# Side-chain substitutions in a minibinder against a PaaI family thioesterase

The target was a PaaI family thioesterase from *Lysinibacillus endophyticus*.

Target sequence: MTSEYISPFWEHISLKVTLSADGKSEVTIPVQKEVLNFGGNVQGGVIATLIDVATGSAVASILSEGQKIVTTDLTIHYVLPGQGKMLTGKGHIKHKGRTLAVANGEVFNDAGQLIALGSASFRIIE

Starting minibinder: MREYRIRLYNEDGRLSATMQGRLTKEQVEGIREMVESGDATLGKIIKFYTNALVENDQAPASLEDLLEELKDSKEPVVKVEIEDLD

Predicted complex (target, then binder):
Amino acid sequence: MTSEYISPFWEHISLKVTLSADGKSEVTIPVQKEVLNFGGNVQGGVIATLIDVATGSAVASILSEGQKIVTTDLTIHYVLPGQGKMLTGKGHIKHKGRTLAVANGEVFNDAGQLIALGSASFRIIE
Amino acid sequence: MREYRIRLYNEDGRLSATMQGRLTKEQVEGIREMVESGDATLGKIIKFYTNALVENDQAPASLEDLLEELKDSKEPVVKVEIEDLD
Repeated sequence: MTSEYISPFWEHISLKVTLSADGKSEVTIPVQKEVLNFGGNVQGGVIATLIDVATGSAVASILSEGQKIVTTDLTIHYVLPGQGKMLTGKGHIKHKGRTLAVANGEVFNDAGQLIALGSASFRIIE
Repeated sequence: MREYRIRLYNEDGRLSATMQGRLTKEQVEGIREMVESGDATLGKIIKFYTNALVENDQAPASLEDLLEELKDSKEPVVKVEIEDLD
């Protein structure tokens, strides 16, 4: 069962895809010690993971049976420190072709502040 | 309440939605019953799921905005997979 169980890394940081459908997604993590840097903010790599998973989940929700994706490019712009009780990643499709998919992603904290935004490109394989 | 992962599929076997959250057994069985009734659409199931998370005080603030974008989907859902993660 290829995507039945999420990777141990997602489990370790308590990442979950709250909803993914129709080229859109929402992904959450609680702000806990496992994701913090020494300064008490969420690590930039965890924020990047939120965007990668949010964009990838959005793309996955419109793939045909048997299709898979791999990330080929991930661009992140960090806007505010990752603080709060929860960070939410939102993904939405911008393009899907035969072998290429592109999606945008944003990360918000529980106060509705924009933490980061970015985009990802994926190669579609079978 | 327990943590469940739910996957919804259309007639072509395509994964139409993934959902994960804390739900009661009754709420999970409600989703299963909707699919088994034979007239469930993606929008109706997402609405039921989102309302269930709100009722459980488990919905992120932005989830209702996503519901507004998806609630009118008429895509048929013919199969559901439910996994208890606890």

All structures and binding outcomes described here were predicted by computation rather than measured.

## The helices around target L19

Round 1 made the binder substitutions I46Q, L66M and E83R. I46 in helix 2 and L66 in helix 3 had both rested on target L19, with L66 also reaching target K24, while E83 had no lasting contact. The variant was predicted to lower affinity greatly and was dropped. No reliable bound arrangement emerged. Polar glutamine may have spoiled a hydrophobic patch, though its effect could not be separated from the others.

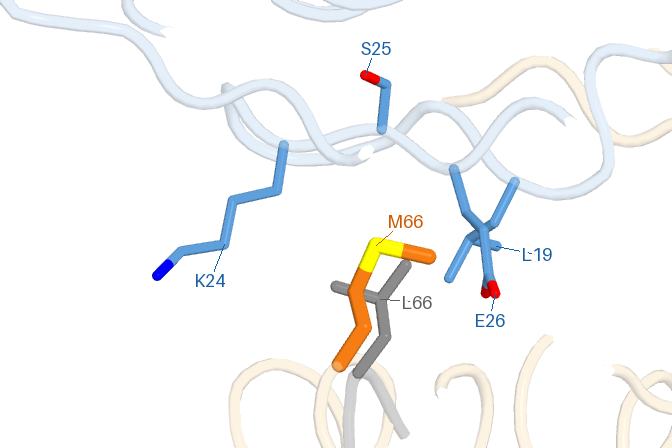
L66M beside target L19, K24, S25 and E26, with the old side chain gray, the new one orange and target residues blue. Each close-up shows one of several predicted models, with close polar atoms joined by dashes; the text goes by what most predictions agree on, which may be fewer bonds.

Round 2 paired Y49Q with L66I. Y49 in helix 2 had hydrogen-bonded to the backbone of target T18, near the contact between L66 and target L19. This form was predicted to perform far worse than the starting design. Its position on the target was uncertain. Glutamine lacks tyrosine's reach and isoleucine branches closer to the backbone than leucine, so either might have disturbed the fit.

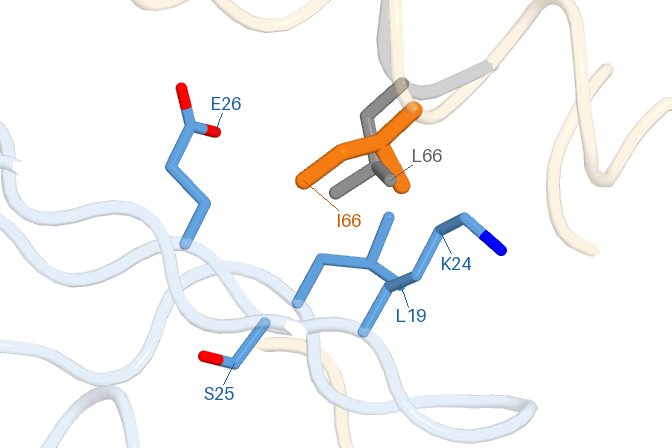
L66I beside target L19, K24, S25 and E26.

## The strands and their connecting loop

Round 3 introduced E3Q and D12Y. E3 in strand 1 had formed a salt bridge with target K16, and loop residue D12 had grazed target E65. With both included, the binder was expected to fall far short of the starting design. It could not be placed reliably. Loss of the charge pair was a plausible cause, although the bulky tyrosine may have contributed.

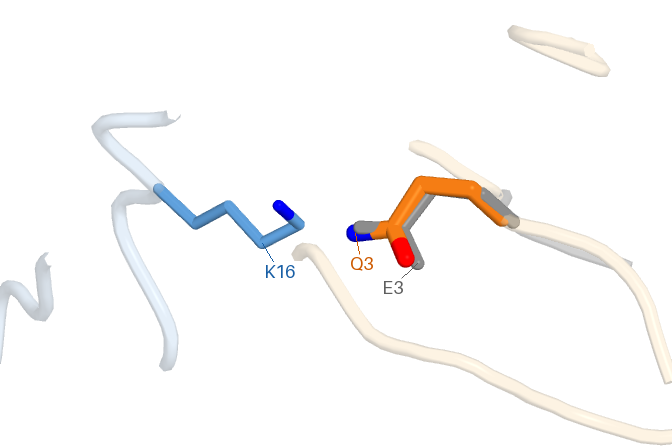
E3Q beside target K16.

Round 4 combined R14Q, L42Q and E83T. R14 had hydrogen-bonded to the backbone of target S61 and leaned on target L63, L42 had brushed target A21, and E83 had no steady partner. The substitutions were predicted to make the binder neither tighter nor looser, so the starting design stayed. Q14 hydrogen-bonded to target S64, and Q42 to target D22. Repulsion may have offset these bonds, since binder E75 and E81 now approached target D22 and E4, respectively.

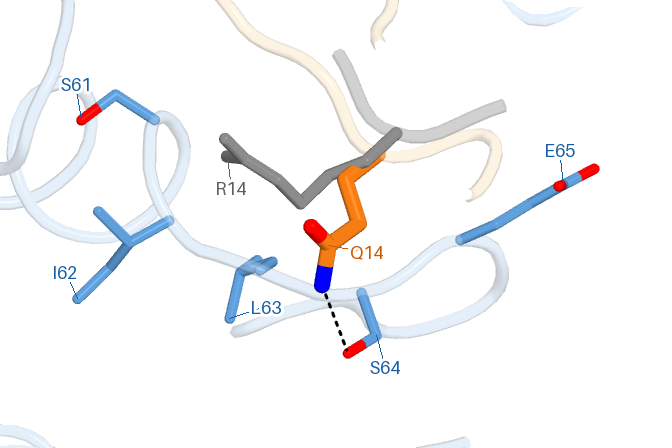
R14Q beside target residues S61 to E65.

Round 5 made R7V and S16L. R7 had hydrogen-bonded to the backbone of target S3 and touched target E4, while S16 in strand 2 had skimmed target S20, A21, D22 and S61. The new sequence was predicted to bind more tightly and became the best design so far. V7 lay against target S3, binder A17 settled onto target A21, and L16 kept only light contacts. Valine and leucine may have steadied the strands, but neither could be credited alone.

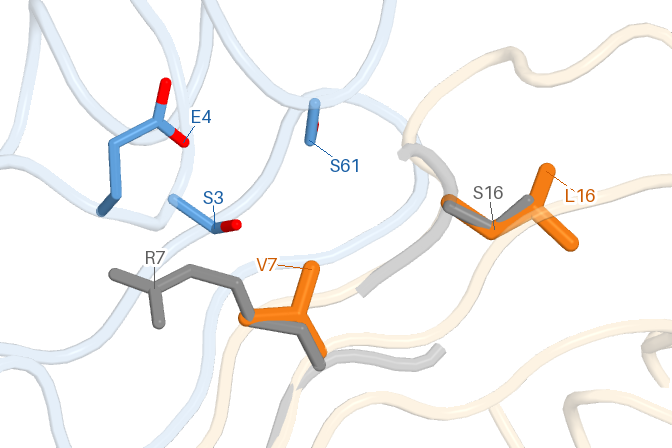
S16L and R7V with target S3, E4 and S61.

Round 6 added R5E, R14K and E81R to that design. R5 had touched target S3 and I6, R14 had lain against target L63 and S64, and E81 had hydrogen-bonded to target S3. The computed change in binding was a decrease, and the variant was discarded. E5 hydrogen-bonded to target S3 and R81 formed a salt bridge with target E4, but K14 moved to target I62 and V7 left target S3. The new polar pairs apparently did not repay the altered packing.

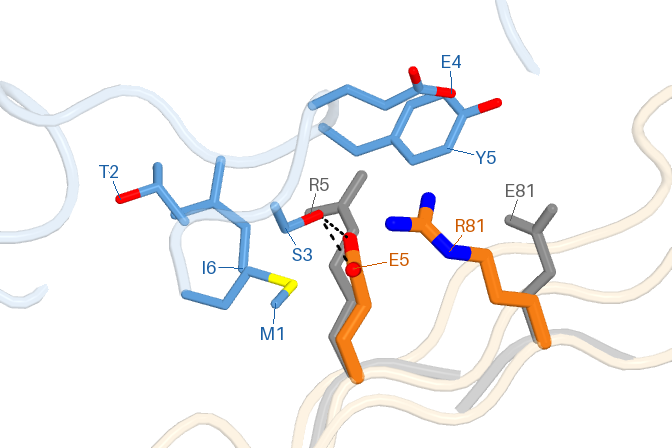
R5E and E81R with target residues M1 to I6.

## The hydrophobic center and its flanks

Round 7 tested D12H and L63N. D12 had lightly touched target E65, while binder L63 in helix 3 had nestled against target T18, L19 and E26. The pair was predicted to lower affinity sharply. N63 made a backbone hydrogen bond to target E26 but lost the leucine's packing, and V7 and R14 also lost contacts. Although binder L67 reached target L19, a polar residue at 63 probably suited this patch poorly.

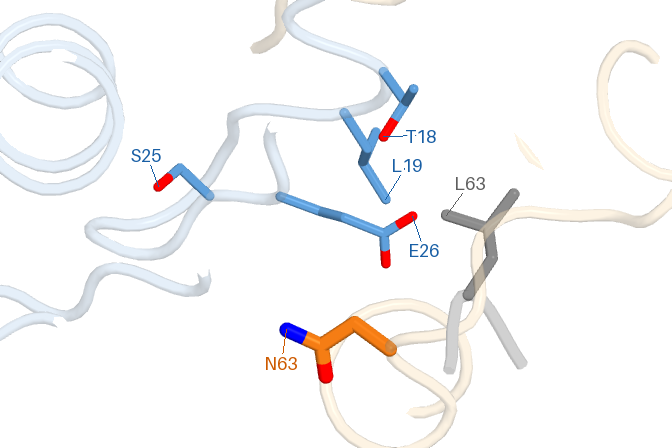
Binder L63N with target T18, L19, S25 and E26.

Round 8 combined L16K, L42A and L53I. All three leucines had made only glancing contacts: L16 around target S20 and S61, L42 with target A21, and L53 with target T18. In the prediction, this form performed far worse than the best design so far. K16 stayed peripheral, A42 and I53 had no steady partners, and R14 and P60 lost packing. The leucines may have supported the binder's shape more than their light contacts suggested.

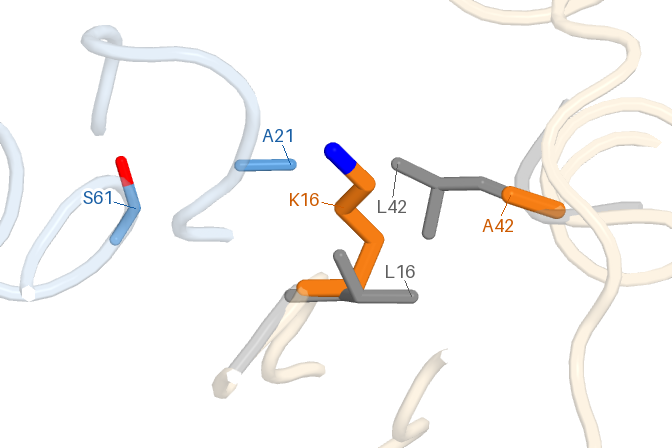
L16K and L42A with target A21 and S61.

Round 9 made R14Y and L16R. R14 had rested on target L63 and S64, with L16 at the fringe of the interface. With these included, the binder was expected to underperform the best design so far by a wide margin. Y14 retained only target S64, Q20 lost its backbone bond to target V17, and I46 left target L19. Changes at the flank thus seemed to spread into the center.

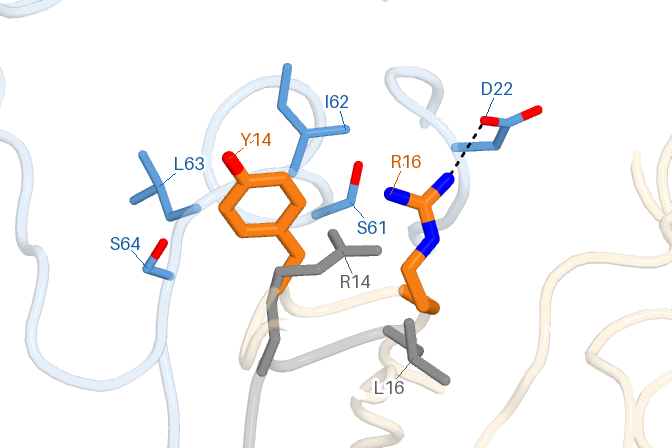
R14Y and L16R with target D22 and S61 to S64.

Round 10 paired Y49R with L66A. Y49 had bonded to the backbone of target T18, and L66 had covered target L19, K24 and S25. The substitutions were predicted to make a much looser binder. R49 preserved the hydrogen bond, but A66 merely grazed target K24, and V7 and R14 lost contacts. Keeping that bond apparently could not make up for the lost hydrophobic bulk.

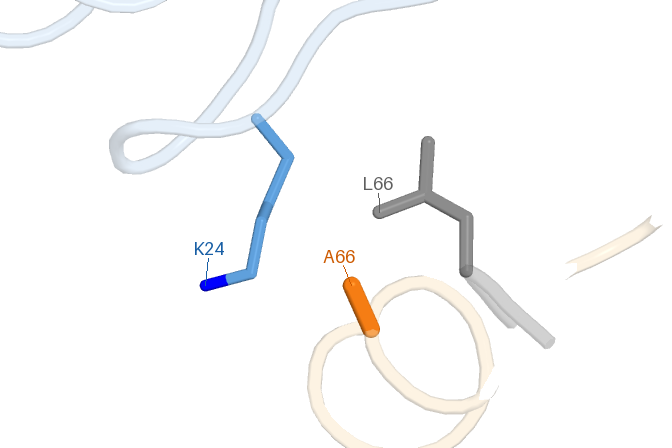
L66A near target K24, with the earlier binder superimposed on the new pose.

Round 11 introduced R14L and D65F. R14 had contacted target L63 and S64, while D65 in helix 3 had just reached target K90. The sequence containing them was modelled as binding far more loosely. No dependable complex was obtained, so contacts could not explain the result.

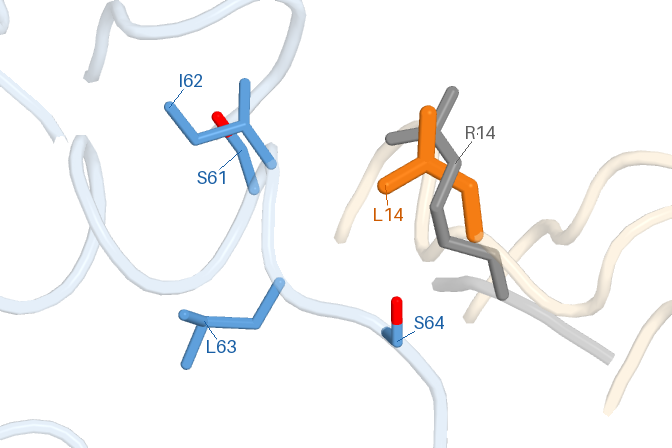
R14L beside target residues S61 to S64.

Round 12 made G13H and L63I. G13 had brushed target E65, and binder L63 had pressed against target T18, L19 and E26. Computed binding was essentially unchanged, and neither substitution was kept. H13 remained marginal and I63 held only target L19, while P60 gained target E26 and E69 formed a salt bridge with target K24. The contrast with asparagine suggested that hydrophobic contact with target L19 mattered at this position.

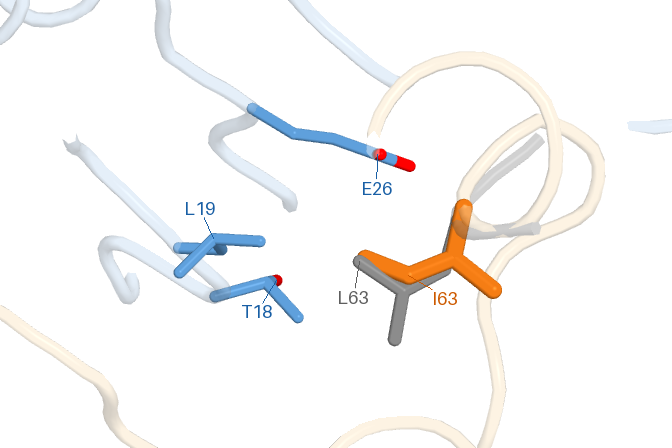
Binder L63I with target T18, L19 and E26.

## The loops bordering helix 3

Round 13 combined the reversion V7R with P60Q and S73I. V7 had touched target S3, P60 had sat on target T18 and T28, and S73 had no stable contact. The variant was predicted to enhance affinity and became the best design so far. I73 lay against target D22, Q60 skimmed a patch including target E26 and M86, and R7 only brushed target S3. Binder L63 gained a backbone hydrogen bond to target E26. The loop substitutions may together have seated helix 3 better.

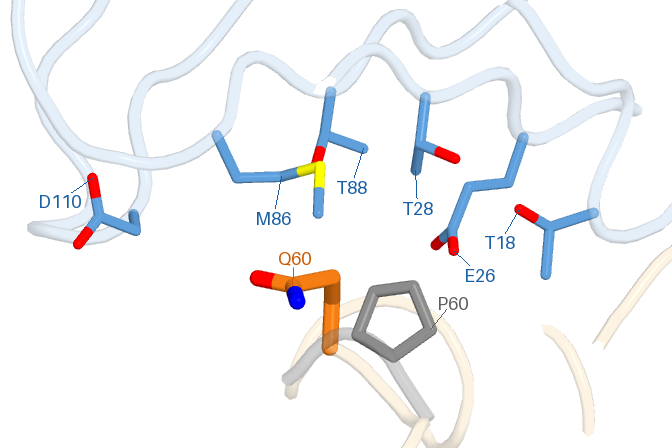
P60Q with target T18, E26, T28, M86, T88 and D110.

Round 14 applied L16A, Q60P and I73K to this new design. L16 and Q60 had made light contacts, and I73 had rested on target D22. This form was predicted to perform worse than the best design so far. K73 gained a salt bridge with target D22 and P60 met target T18 and E26, but binder L63 lost its backbone bond and L66 left target S25. That backbone bond had arrived and departed with Q60, suggesting a link without proving one.

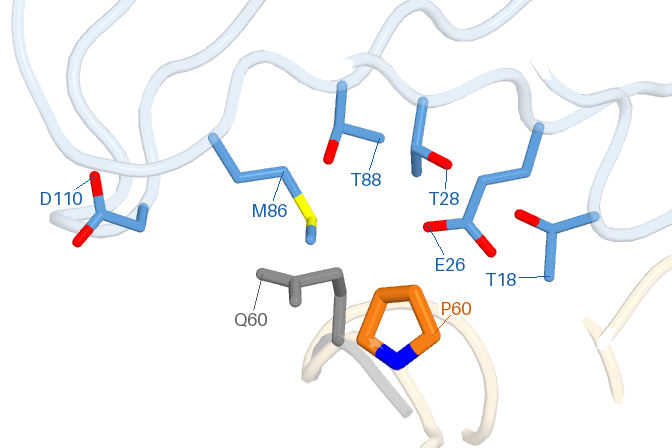
Q60P with target T18, E26, T28, M86, T88 and D110.

## The paired strand and helix 2

Round 15 altered strand 2 with A17S, T18S and M19I. Binder A17 had grazed target S20 and A21, binder T18 had paired backbones with target S20, and binder M19 had touched target L19. With all three included, the binder was expected to trail the best design so far badly. No trustworthy placement emerged. Serine favors strands less than threonine does, so the pairing may have weakened, or isoleucine may have fitted poorly.

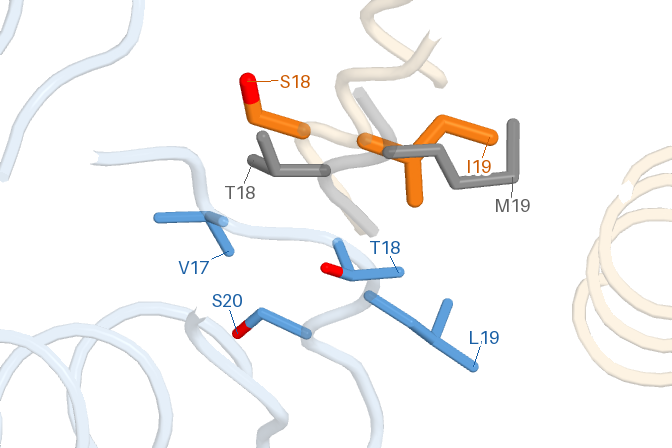
Binder T18S and M19I beside target V17 to S20, with the variant superimposed on the earlier design's pose.

Round 16 made L42A, Y49N and E81L. L42 had skimmed target A21, Y49 had bonded to the backbone of target T18, and E81 had no lasting partner. The substitutions were predicted to loosen binding greatly. None of the new residues held a steady contact, and the binder shifted, gaining contacts with target M86, K90 and D110 while M19 left target L19. Asparagine was probably too short to replace the tyrosine, though L42A may also have mattered.

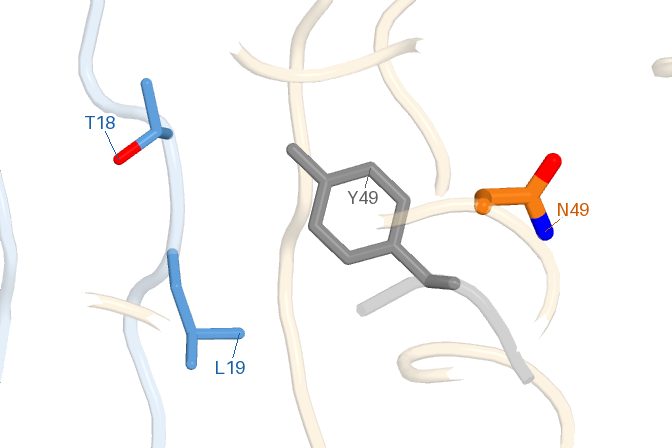
Y49N with target T18 and L19.

## The interface as a whole

The best design overall came from round 13. It differed from the start by S16L, P60Q and S73I and was predicted to bind far better, with a confidently modelled interface.

Final minibinder: MREYRIRLYNEDGRLLATMQGRLTKEQVEGIREMVESGDATLGKIIKFYTNALVENDQAQASLEDLLEELKDIKEPVVKVEIEDLD

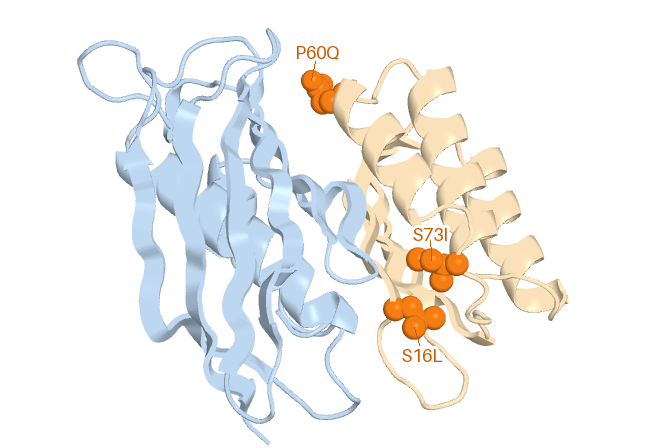
The final complex, with the target pale blue, the binder pale orange and side chains that differ from the start as orange spheres.

The predictions favored a binder that paired its strand residues T18 and Q20 with the backbone of target V17, T18 and S20. They also favored surrounding target L19 with hydrophobic side chains at binder positions 19, 46, 63, 66 and 70. Around this center, the best design kept tyrosine at 49 to reach the target backbone, an acid at 3 opposite target K16, and a long polar residue at 14, where glutamine also appeared tolerable. Leucine at 16, glutamine at 60 and isoleucine at 73 accompanied the gains, although none was tested alone.

The predictions disfavored variants with polar residues at binder positions 46 or 63, replacements for Y49 or L66, positive charge at 16, or a rewritten stretch from 17 to 19. New salt bridges at the rim did not rescue variants that had lost packing elsewhere.